# Substitutions in a helical minibinder against a Crp-type protein

Target, an HTH crp-type domain-containing protein from a Pelagibacteraceae bacterium, possibly one domain of it: MKHPSCRTSIVTKNNHKCAQCSVRLIAFCGILDDSDILQLEAISKDKNIPKGKNVFLQGDEVRTFYNIKQGSVKIYKLSHDGRKQIVGFLYPGDFLGMSDQDLYAYNAEALEDTKLCQFNKTVLENFFLKFPMVESKILNLVNHELAAAQDQIFLLGKYSAKERLLQFFLNISNQREKLGWGGNPIRLSMPRSDIANYLGLTIETVSRTLSELKQDQIIKMIGTHDIFLNNKDQIPQYLT

Starting binder, 75 residues: SSYLLIQLKAIRAYLQRRLPYYQARAARKDISKKELKATEALIKYIRELIPKAERLIPMEQKKIPEMEAQMKANQ

Predicted starting complex, target first:
């Protein structure tokens, strides 16, 4: 028996990226068995984006799709008057790059040092033809997130600043639970200005609301970026 | 310009572009039974999603002025 580490053992992928990927089971990759995922890995490349740098720019040609492995990303559009509108925040396991045209519809910027899998668009789309269950999985994930976002956006139109901020924290908590990282405490990788922009609030209102939530012992600040949700199971009752 | 509206437009356009490729794939004489079954399931799913998106897009467009007014009042 030749040792598995011979020239053929490189094919066994003892050190391949997917074996060490913490998001495999929650990302679209999770539908693939161990033999098929090697084919996906063969068309993927790692990409590291430093905090504050763009993954892609609005208006650039869509040549690449991405899946977030580590870190976090904000997505935003620039209006015709140059104002930034934060469209959403994306986390490990999320898929990026889908657009209604051949051009990216929004900017994607790293909120912290971020690791991604990147795929050439045409190559990945050809992979989907061979493995249509992978595209079905991506569509299921997107459809589920759209349904959740539809409910949230409708309620945000009726919510107070306190309710908007608490719902925002619960969404981050739920995403962390999907990752197996525990939903409490949560980590705010974005600045207060991005939170305010996203929620349709002023920075002053976000800061004042955070102070009120601390005073009422609904949250507890841990360090510079972490928030502990006191009695998390009771927080939904504030959202009625 | 809500996130939901942007994503609904993106998914509709993407699925409209991709559907003919899967229909062509399902018609190939050399397609395996396993691949055909999965491809037909995806075609069915795409055909369910496109009308859903087409219905939701105008509904979300109508909500934008109302939501902006309510969020402004609730700042």
């Amino acid at each position: 028996m030749k040792h598995p580490s011979c020239r053929t053992s490189i094919v066994t992928k003892n050190n391949h990226k997917c074996a060490q990927c913490s998001v495999r089971l929650i990302a679209f990759c999770g539908i693939l068995d161990d033999s098929d995922i090697l084919q996906l890995e063969a068309i993927s490349k790692d990409k590291n984006i430093p905090k504050g740098k763009n993954v892609f720019l609005q208006g650039d040609e869509v040549r690449t799709f991405y899946n977030i492995k580590q870190g976090s990303v904000k997505i935003y559009k620039l209006s015709h008057d140059g104002r930034k509108q934060i469209v959403g925040f994306l986390y490990p396991g999320d898929f990026l790059g889908m657009s209604d045209q051949d051009l990216y519809a929004y900017n994607a910027e790293a909120l912290e040092d971020t690791k991604l899998c990147q795929f050439n668009k045409t190559v990945l789309e050809n992979f989907f033809l061979k493995f249509p269950m992978v595209e079905s999985k991506i569509l299921n994930l997107v459809n589920h997130e759209l349904a959740a976002a539809q409910d949230q956006i409708f309620l945000l139109g009726k919510y107070s600043a306190k309710e908007r901020l608490l719902q925002f924290f619960l969404n981050i908590s739920n995403q962390r639970e999907k990752l197996g990282w525990g939903g409490n405490p949560i980590r705010l990788s974005m600045p207060r200005s991005d939170i305010a922009n996203y929620l349709g609030l002023t920075i002053e209102t976000v800061s004042r609301t955070l102070s009120e939530l601390k005073q009422d012992q609904i949250i507890k600040m841990i360090g510079t970026h972490d928030i502990f949700l006191n009695n998390k199971d009771q927080i939904p009752q504030y959202l009625t | 310009s809500s996130y939901l509206l942007i994503q609904l437009k993106a998914i509709r356009a993407y699925l409209q572009r991709r559907l003919p490729y899967y229909q062509a794939r399902a018609a190939r004489k050399d397609i395996s039974k396993k691949e055909l079954k999965a491809t037909e399931a995806l075609i069915k799913y795409i055909r369910e999603l496109i009308p859903k998106a087409e219905r939701l897009i105008p509904m979300e467009q109508k909500k934008i002025p109302e939501m902006e007014a309510q969020m402004k009042a609730n700042q």

The site centres on a target helix carrying L139, V142, L146 and I153, mixed with polar residues such as E135, N143 and Q150. Binder helix 1 lies against this surface, reaching the target's I75, V87, M98 and D100 near its start and E125 and L129 further along. Binder helix 2 follows the target from P132 to R164.

All structures here are modelled, and every binding outcome is a prediction drawn from them, with nothing measured. Each mutant is built on the running best and compared with it.

## A10G + Y21K + I46Q

Our model estimates that A10G + Y21K + I46Q greatly diminishes binding. Before the change, binder A10 rests on target M98 and S99, while Y21 and I46 only graze target L129 and L139. The mutant has no reliable bound structure, so its contacts cannot be read. Glycine removes a packing methyl group and tends to loosen a helix, and the other substitutions put polar groups beside leucines. Any of these could contribute. The starting design remains the running best.

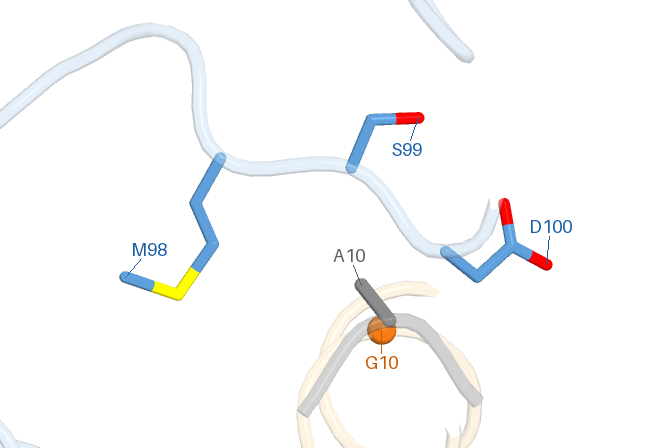
A10G beside target M98, S99 and D100, with the old side chain in gray, the new in orange and target residues in blue. Only one of the repeated predictions is pictured each time, with dashes for its possible hydrogen bonds; the text follows the consensus of the predictions, so the two can differ.

## R17M + Q70E + Q75E

After R17M + Q70E + Q75E, the binder likely binds far more loosely. Binder R17 starts in a salt bridge with target E125, though also near the like charge of K121. Binder Q70 lies against target G157, and Q75 hydrogen-bonds to the backbone of target G200. Methionine cannot keep the salt bridge, and the glutamates add negative charge to the binder's tail. With no dependable complex modelled, the cause stays open. The mutant is dropped.

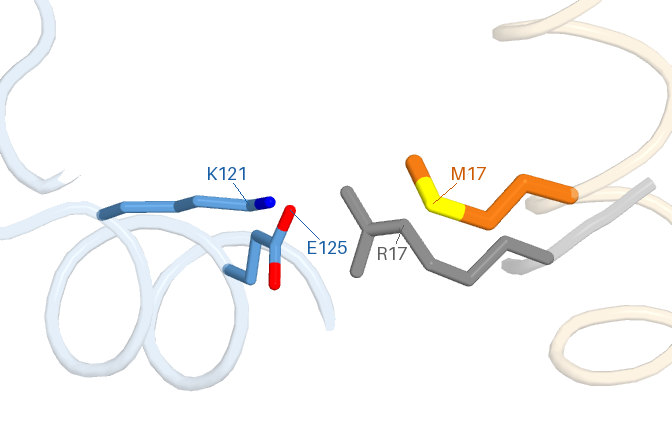
R17M with target K121 and E125.

## Y45E

For the Y45E variant, binding probably persists about unchanged. On helix 2, the tyrosine covers target L139 and N140 and hydrogen-bonds to N140. Glutamate gives these up for a hydrogen bond to target S136, and binder Q7 loses touch with target L146. The new polar contact may offset the lost packing, which suggests that a ring is not essential here. Y45 stays.

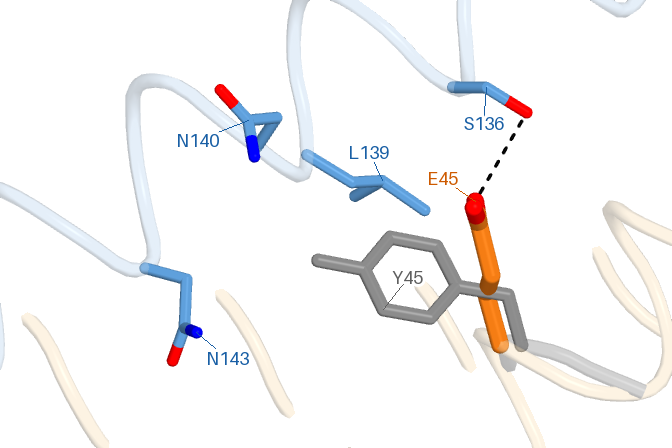
Y45E with target S136, L139, N140 and N143.

## R25H + L42P + L49Y

The predicted outcome of R25H + L42P + L49Y is a loss of affinity. Binder position 25 only brushes target L129 with either side chain. At 42, proline keeps the contact with target P132 but loses S136. At 49, leucine sits against target L139 and N143, whereas tyrosine only skims N143 and L146. Binder R18 gains packing on target E135 but loses its E125 salt bridge, and the Y22 contact with target F128 and the Y45 hydrogen bond to target N140 also go.

A proline within helix 2 and a bulkier residue on its binding face could both disturb the fit. None of these substitutions is kept from this mutant.

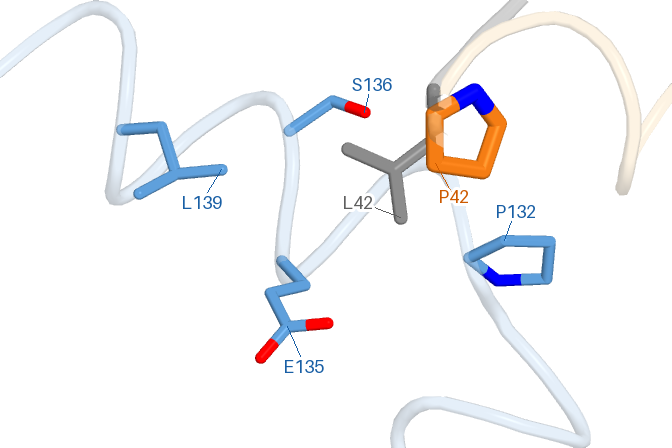
L42P with target P132, E135, S136 and L139.

## Y22N + R28K + E40Q

Our model estimates that Y22N + R28K + E40Q boosts binding. Binder Y22 lies against target F128, L129 and E135 and hydrogen-bonds to E135, while the smaller asparagine hardly reaches L129 and E135. Positions 28 and 40 have no lasting target contact before or after. Elsewhere, binder L4 gains target A149 and Y14 gains L139, while R18 loses its E125 salt bridge and L49 leaves L139.

The local contacts do not explain the gain. Removing the ring may let helix 1 settle differently, but no substitution is isolated. All three enter the running best.

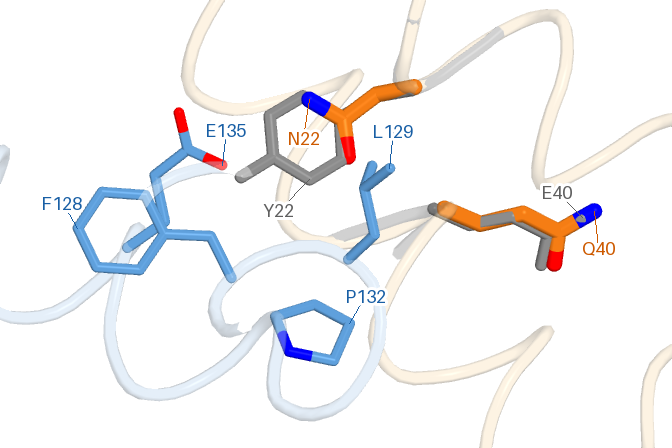
Y22N and E40Q with target F128, L129, P132 and E135.

## Q7D + A10L + L49R

After Q7D + A10L + L49R, the binder likely binds much more loosely. In the running best, Q7 touches target L146, A10 meets M98 and S99, and L49 meets N143. The mutant gives no trustworthy placement. Aspartate and arginine bring charges to a largely nonpolar stretch, and leucine may crowd the space that alanine fills. Both glycine and leucine at 10 appear in strongly disfavored mutants, consistent with a close fit, though neither is tested alone. The running best stands.

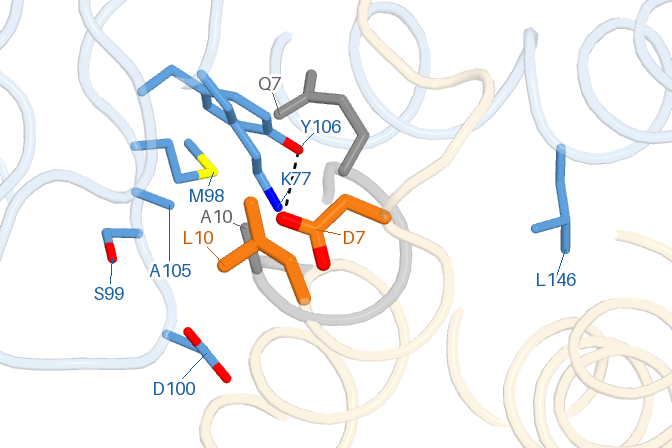
A10L and Q7D with target K77, M98, S99, D100, A105, Y106 and L146.

## L8F + N22E + E35N

For the L8F + N22E + E35N variant, binding probably deteriorates sharply, and no bound arrangement is modelled with confidence. Beforehand, binder L8 grazes target L146, N22 grazes L129 and E135, and E35 makes no stable contact. Glutamate at 22 could repel target E135, a problem that neither tyrosine nor asparagine poses. Phenylalanine at 8 might also be too bulky. The mutant is set aside.

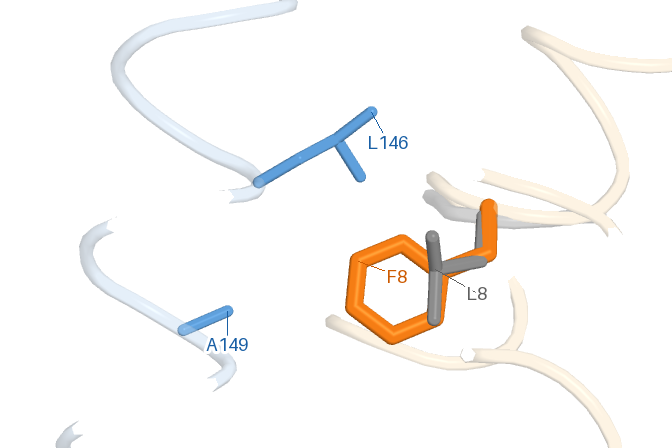
L8F with target L146 and A149.

## I6E + R17L + L56V

The prediction for I6E + R17L + L56V is a large loss of affinity, with no credible complex to inspect. Binder I6 normally lies against target Y106, where glutamate would replace nonpolar packing with a charge. Leucine at 17 cannot pair with target E125, and valine shortens a side chain at 56 that only just reaches target Q150. Their separate effects are unknown, and none is carried forward.

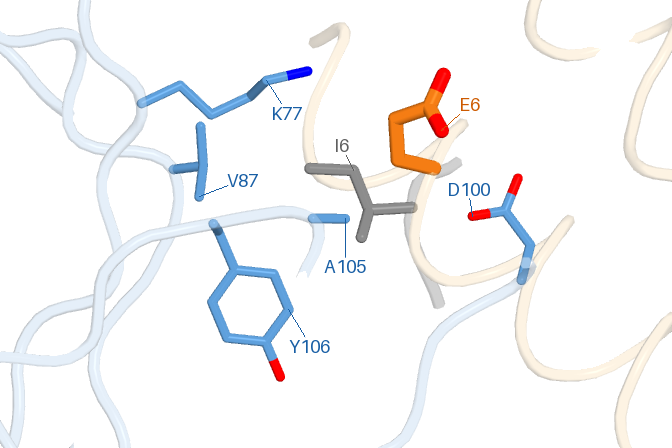
I6E, with the variant laid onto the earlier design's pose, near target K77, V87, D100, A105 and Y106.

## Y14L

Our model estimates that Y14L greatly diminishes binding. From the middle of helix 1, the tyrosine contacts target M98, E135 and L139 and hydrogen-bonds to E135. With leucine, the binder no longer takes a well-defined position on the target. This single substitution shows that being hydrophobic is not enough here in the model. The ring's reach, its hydroxyl or both seem to matter. Y14 stays.

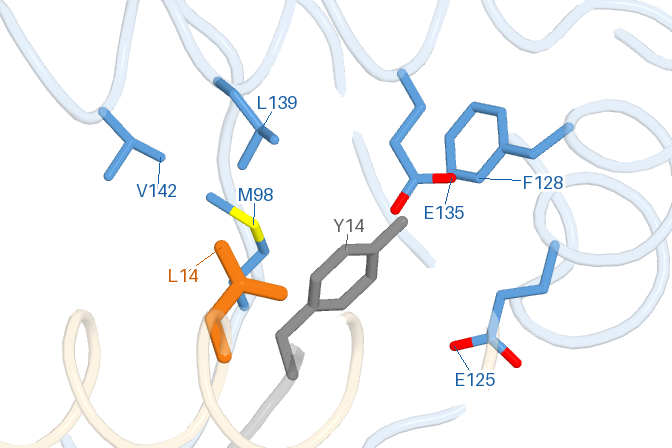
Y14L with target M98, E125, F128, E135, L139 and V142.

## R25H

After R25H, the binder likely binds tighter. Arginine, late in helix 1, only brushes target L129. Histidine rests against that leucine and hydrogen-bonds to its backbone, so a compact ring with polar nitrogens appears to suit this edge of the site.

The same substitution makes only a glancing contact in the earlier L42P + L49Y combination. Those partners may have masked its benefit, or the benefit may depend on changes adopted since, such as Y22N. H25 joins the running best.

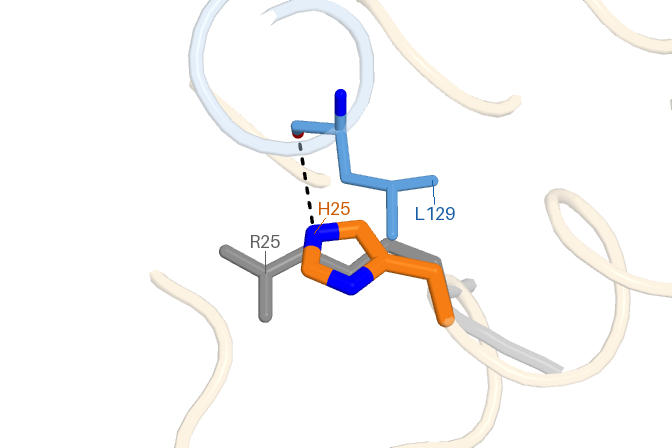
R25H with target L129.

## L4E + R17P + M67Q

For the L4E + R17P + M67Q variant, binding probably deteriorates steeply. Binder L4 contacts target L146, A149, Q150 and I153, and glutamate retains only A149 and I153. Proline at 17 loses the salt bridge to target E125. Glutamine at 67 trades packing on target I153 for a hydrogen bond to its backbone. Binder Y21 gains contacts with target N126 and L129, while R18 loses its hydrogen bond to the E125 backbone.

A charge on the hydrophobic patch and a proline in mid-helix are both plausible causes. Every mutant replacing R17 fares much worse, but each carries other changes. The running best is unchanged.

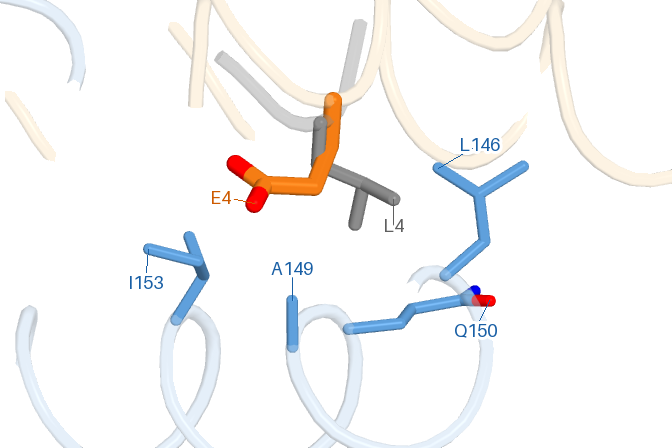
L4E with target L146, A149, Q150 and I153.

## M67Y + Q70K + N74G

The predicted outcome of M67Y + Q70K + N74G is essentially no change in affinity. Tyrosine at 67 extends the binder's contact from target I153 to L156 and G157. Lysine at 70 meets target G157 as glutamine does. Glycine at 74 gives up faint contacts with target Y159, S160 and A161, still skimming R164, and binder L49 loses target N143. Gains and losses may cancel, or this end of helix 2 may contribute little. The substitutions are not adopted.

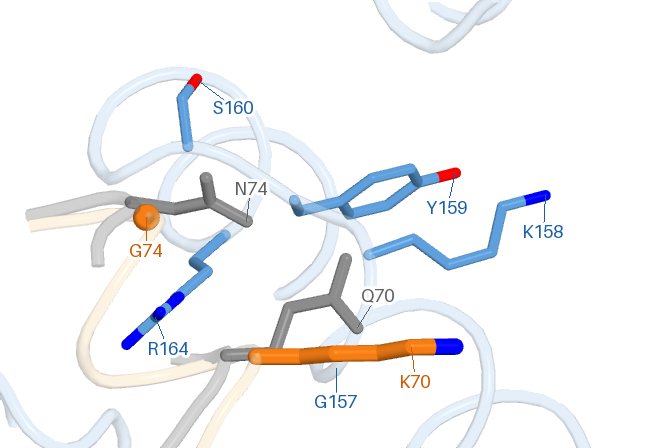
N74G and Q70K with target G157, K158, Y159, S160 and R164.

## K72E

Our model estimates that K72E leaves binding about the same. Neither side chain makes a sustained target contact from this position near the binder's C-terminus, which probably explains why a charge reversal is tolerated. K72 stays.

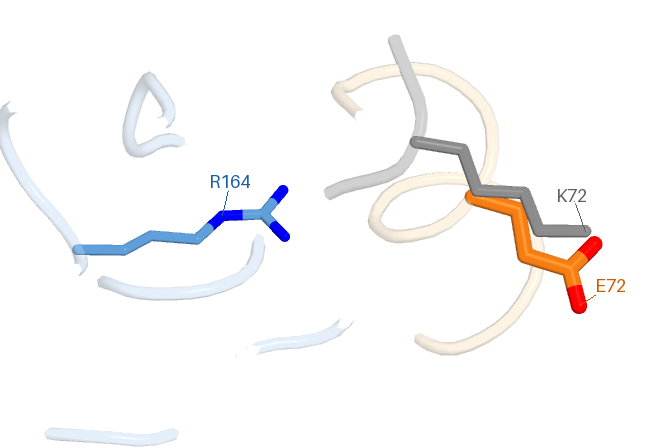
K72E with target R164.

## I11T + Y21E + L42A

After I11T + Y21E + L42A, the binder likely binds far more loosely. Binder I11 sits against target V142 and L146, whereas threonine only grazes M98 and V142. Position 21 goes from a light touch on target L129 to a negative charge near E125. Alanine at 42 scarcely reaches target P132 and S136, where leucine contacts both and E135 as well.

Binder L8, R18 and Y45 pick up packing on target L146, E135 and S136, respectively. That apparently cannot offset thinner hydrophobic coverage and likely repulsion. The mutant is dropped.

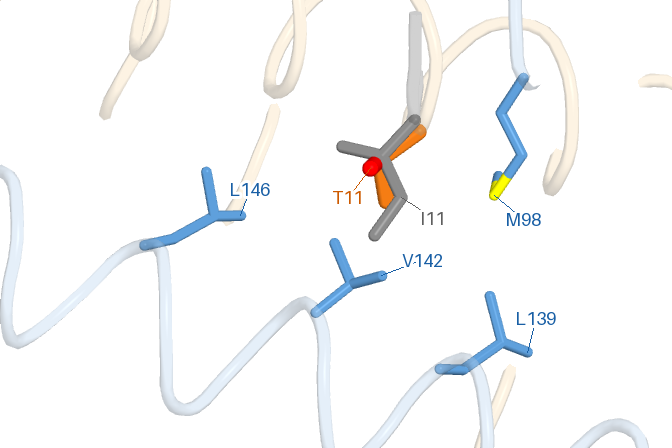
I11T with target M98, L139, V142 and L146.

## Q7K + R18L + K52T

For the Q7K + R18L + K52T variant, binding probably improves. Binder position 7 leaves target L146, with lysine lying along M98 and forming a salt bridge to E145. That nearby acid could also help explain the poor showing of the Q7D mutant. Position 18 gives up its contacts with target E125 and its salt bridge to E135, and leucine nestles against L129, E135 and L139. Position 52 trades a hydrogen bond to target N143 for threonine packing on L146.

The binder also shifts on the target. Its Y3 gains a hydrogen bond to the target F95 backbone, L4 gains Q152 and Y14 gains I138, while L4 loses L146 and Q150 and I11 loses V142. The benefit may come from this whole rearrangement, so no single substitution gets the credit. All three are carried forward.

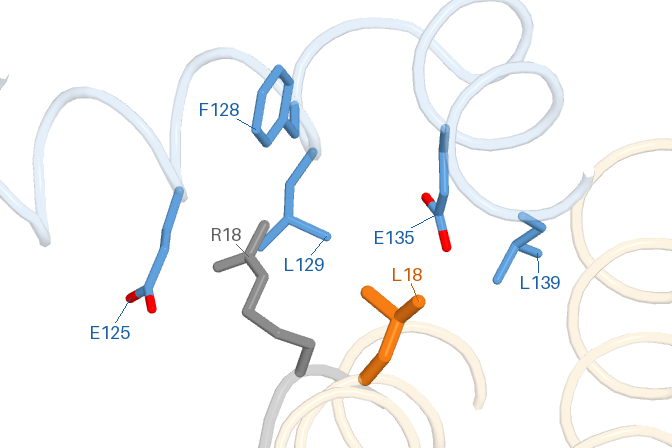
R18L with target E125, F128, L129, E135 and L139.

## The resulting design

The best design overall carries Q7K, R18L, Y22N, R25H, R28K, E40Q and K52T. It is predicted to bind far better than the start, with a confidently modelled interface.

Final sequence: SSYLLIKLKAIRAYLQRLLPYNQAHAAKKDISKKELKATQALIKYIRELIPTAERLIPMEQKKIPEMEAQMKANQ

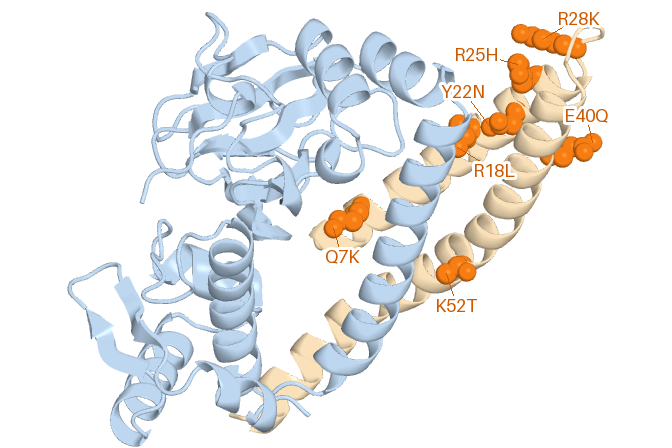
The whole final complex, with the target in pale blue, the binder in pale orange and side chains that differ from the start as orange spheres.

## What this target wants

The predictions favor nonpolar coverage of the target helix by both binder helices. On helix 1, L4 meets target A149 and I153, I11 meets L146, L15 meets V142, and L18 meets L129 and L139. On helix 2, L42 covers target P132, while I46, L49, T52, L56 and M59 continue from L139 to F154. Binder Y3 and I6 pack against target Y106, and a small alanine at 10 fits beside M98 and S99.

Single substitutions give the firmest evidence, favoring tyrosine over leucine at binder position 14 and histidine over arginine at 25, although the H25 contact with target L129 is not evident after the final shift. Combined substitutions support lysine at 7 opposite target E145 and a small neutral amide at 22, which ends up hydrogen-bonded to E135. Positions 45 and 72 tolerate glutamate, and the binder's tail accepts some variation.

The predictions argue against acidic residues facing target E125, E135 or E145, charges on the hydrophobic patches, smaller side chains at 11 and 42, and proline or glycine in the contacting stretches of helix. Keeping R17 also looks prudent. These cautions come from combined changes, so each is an inference.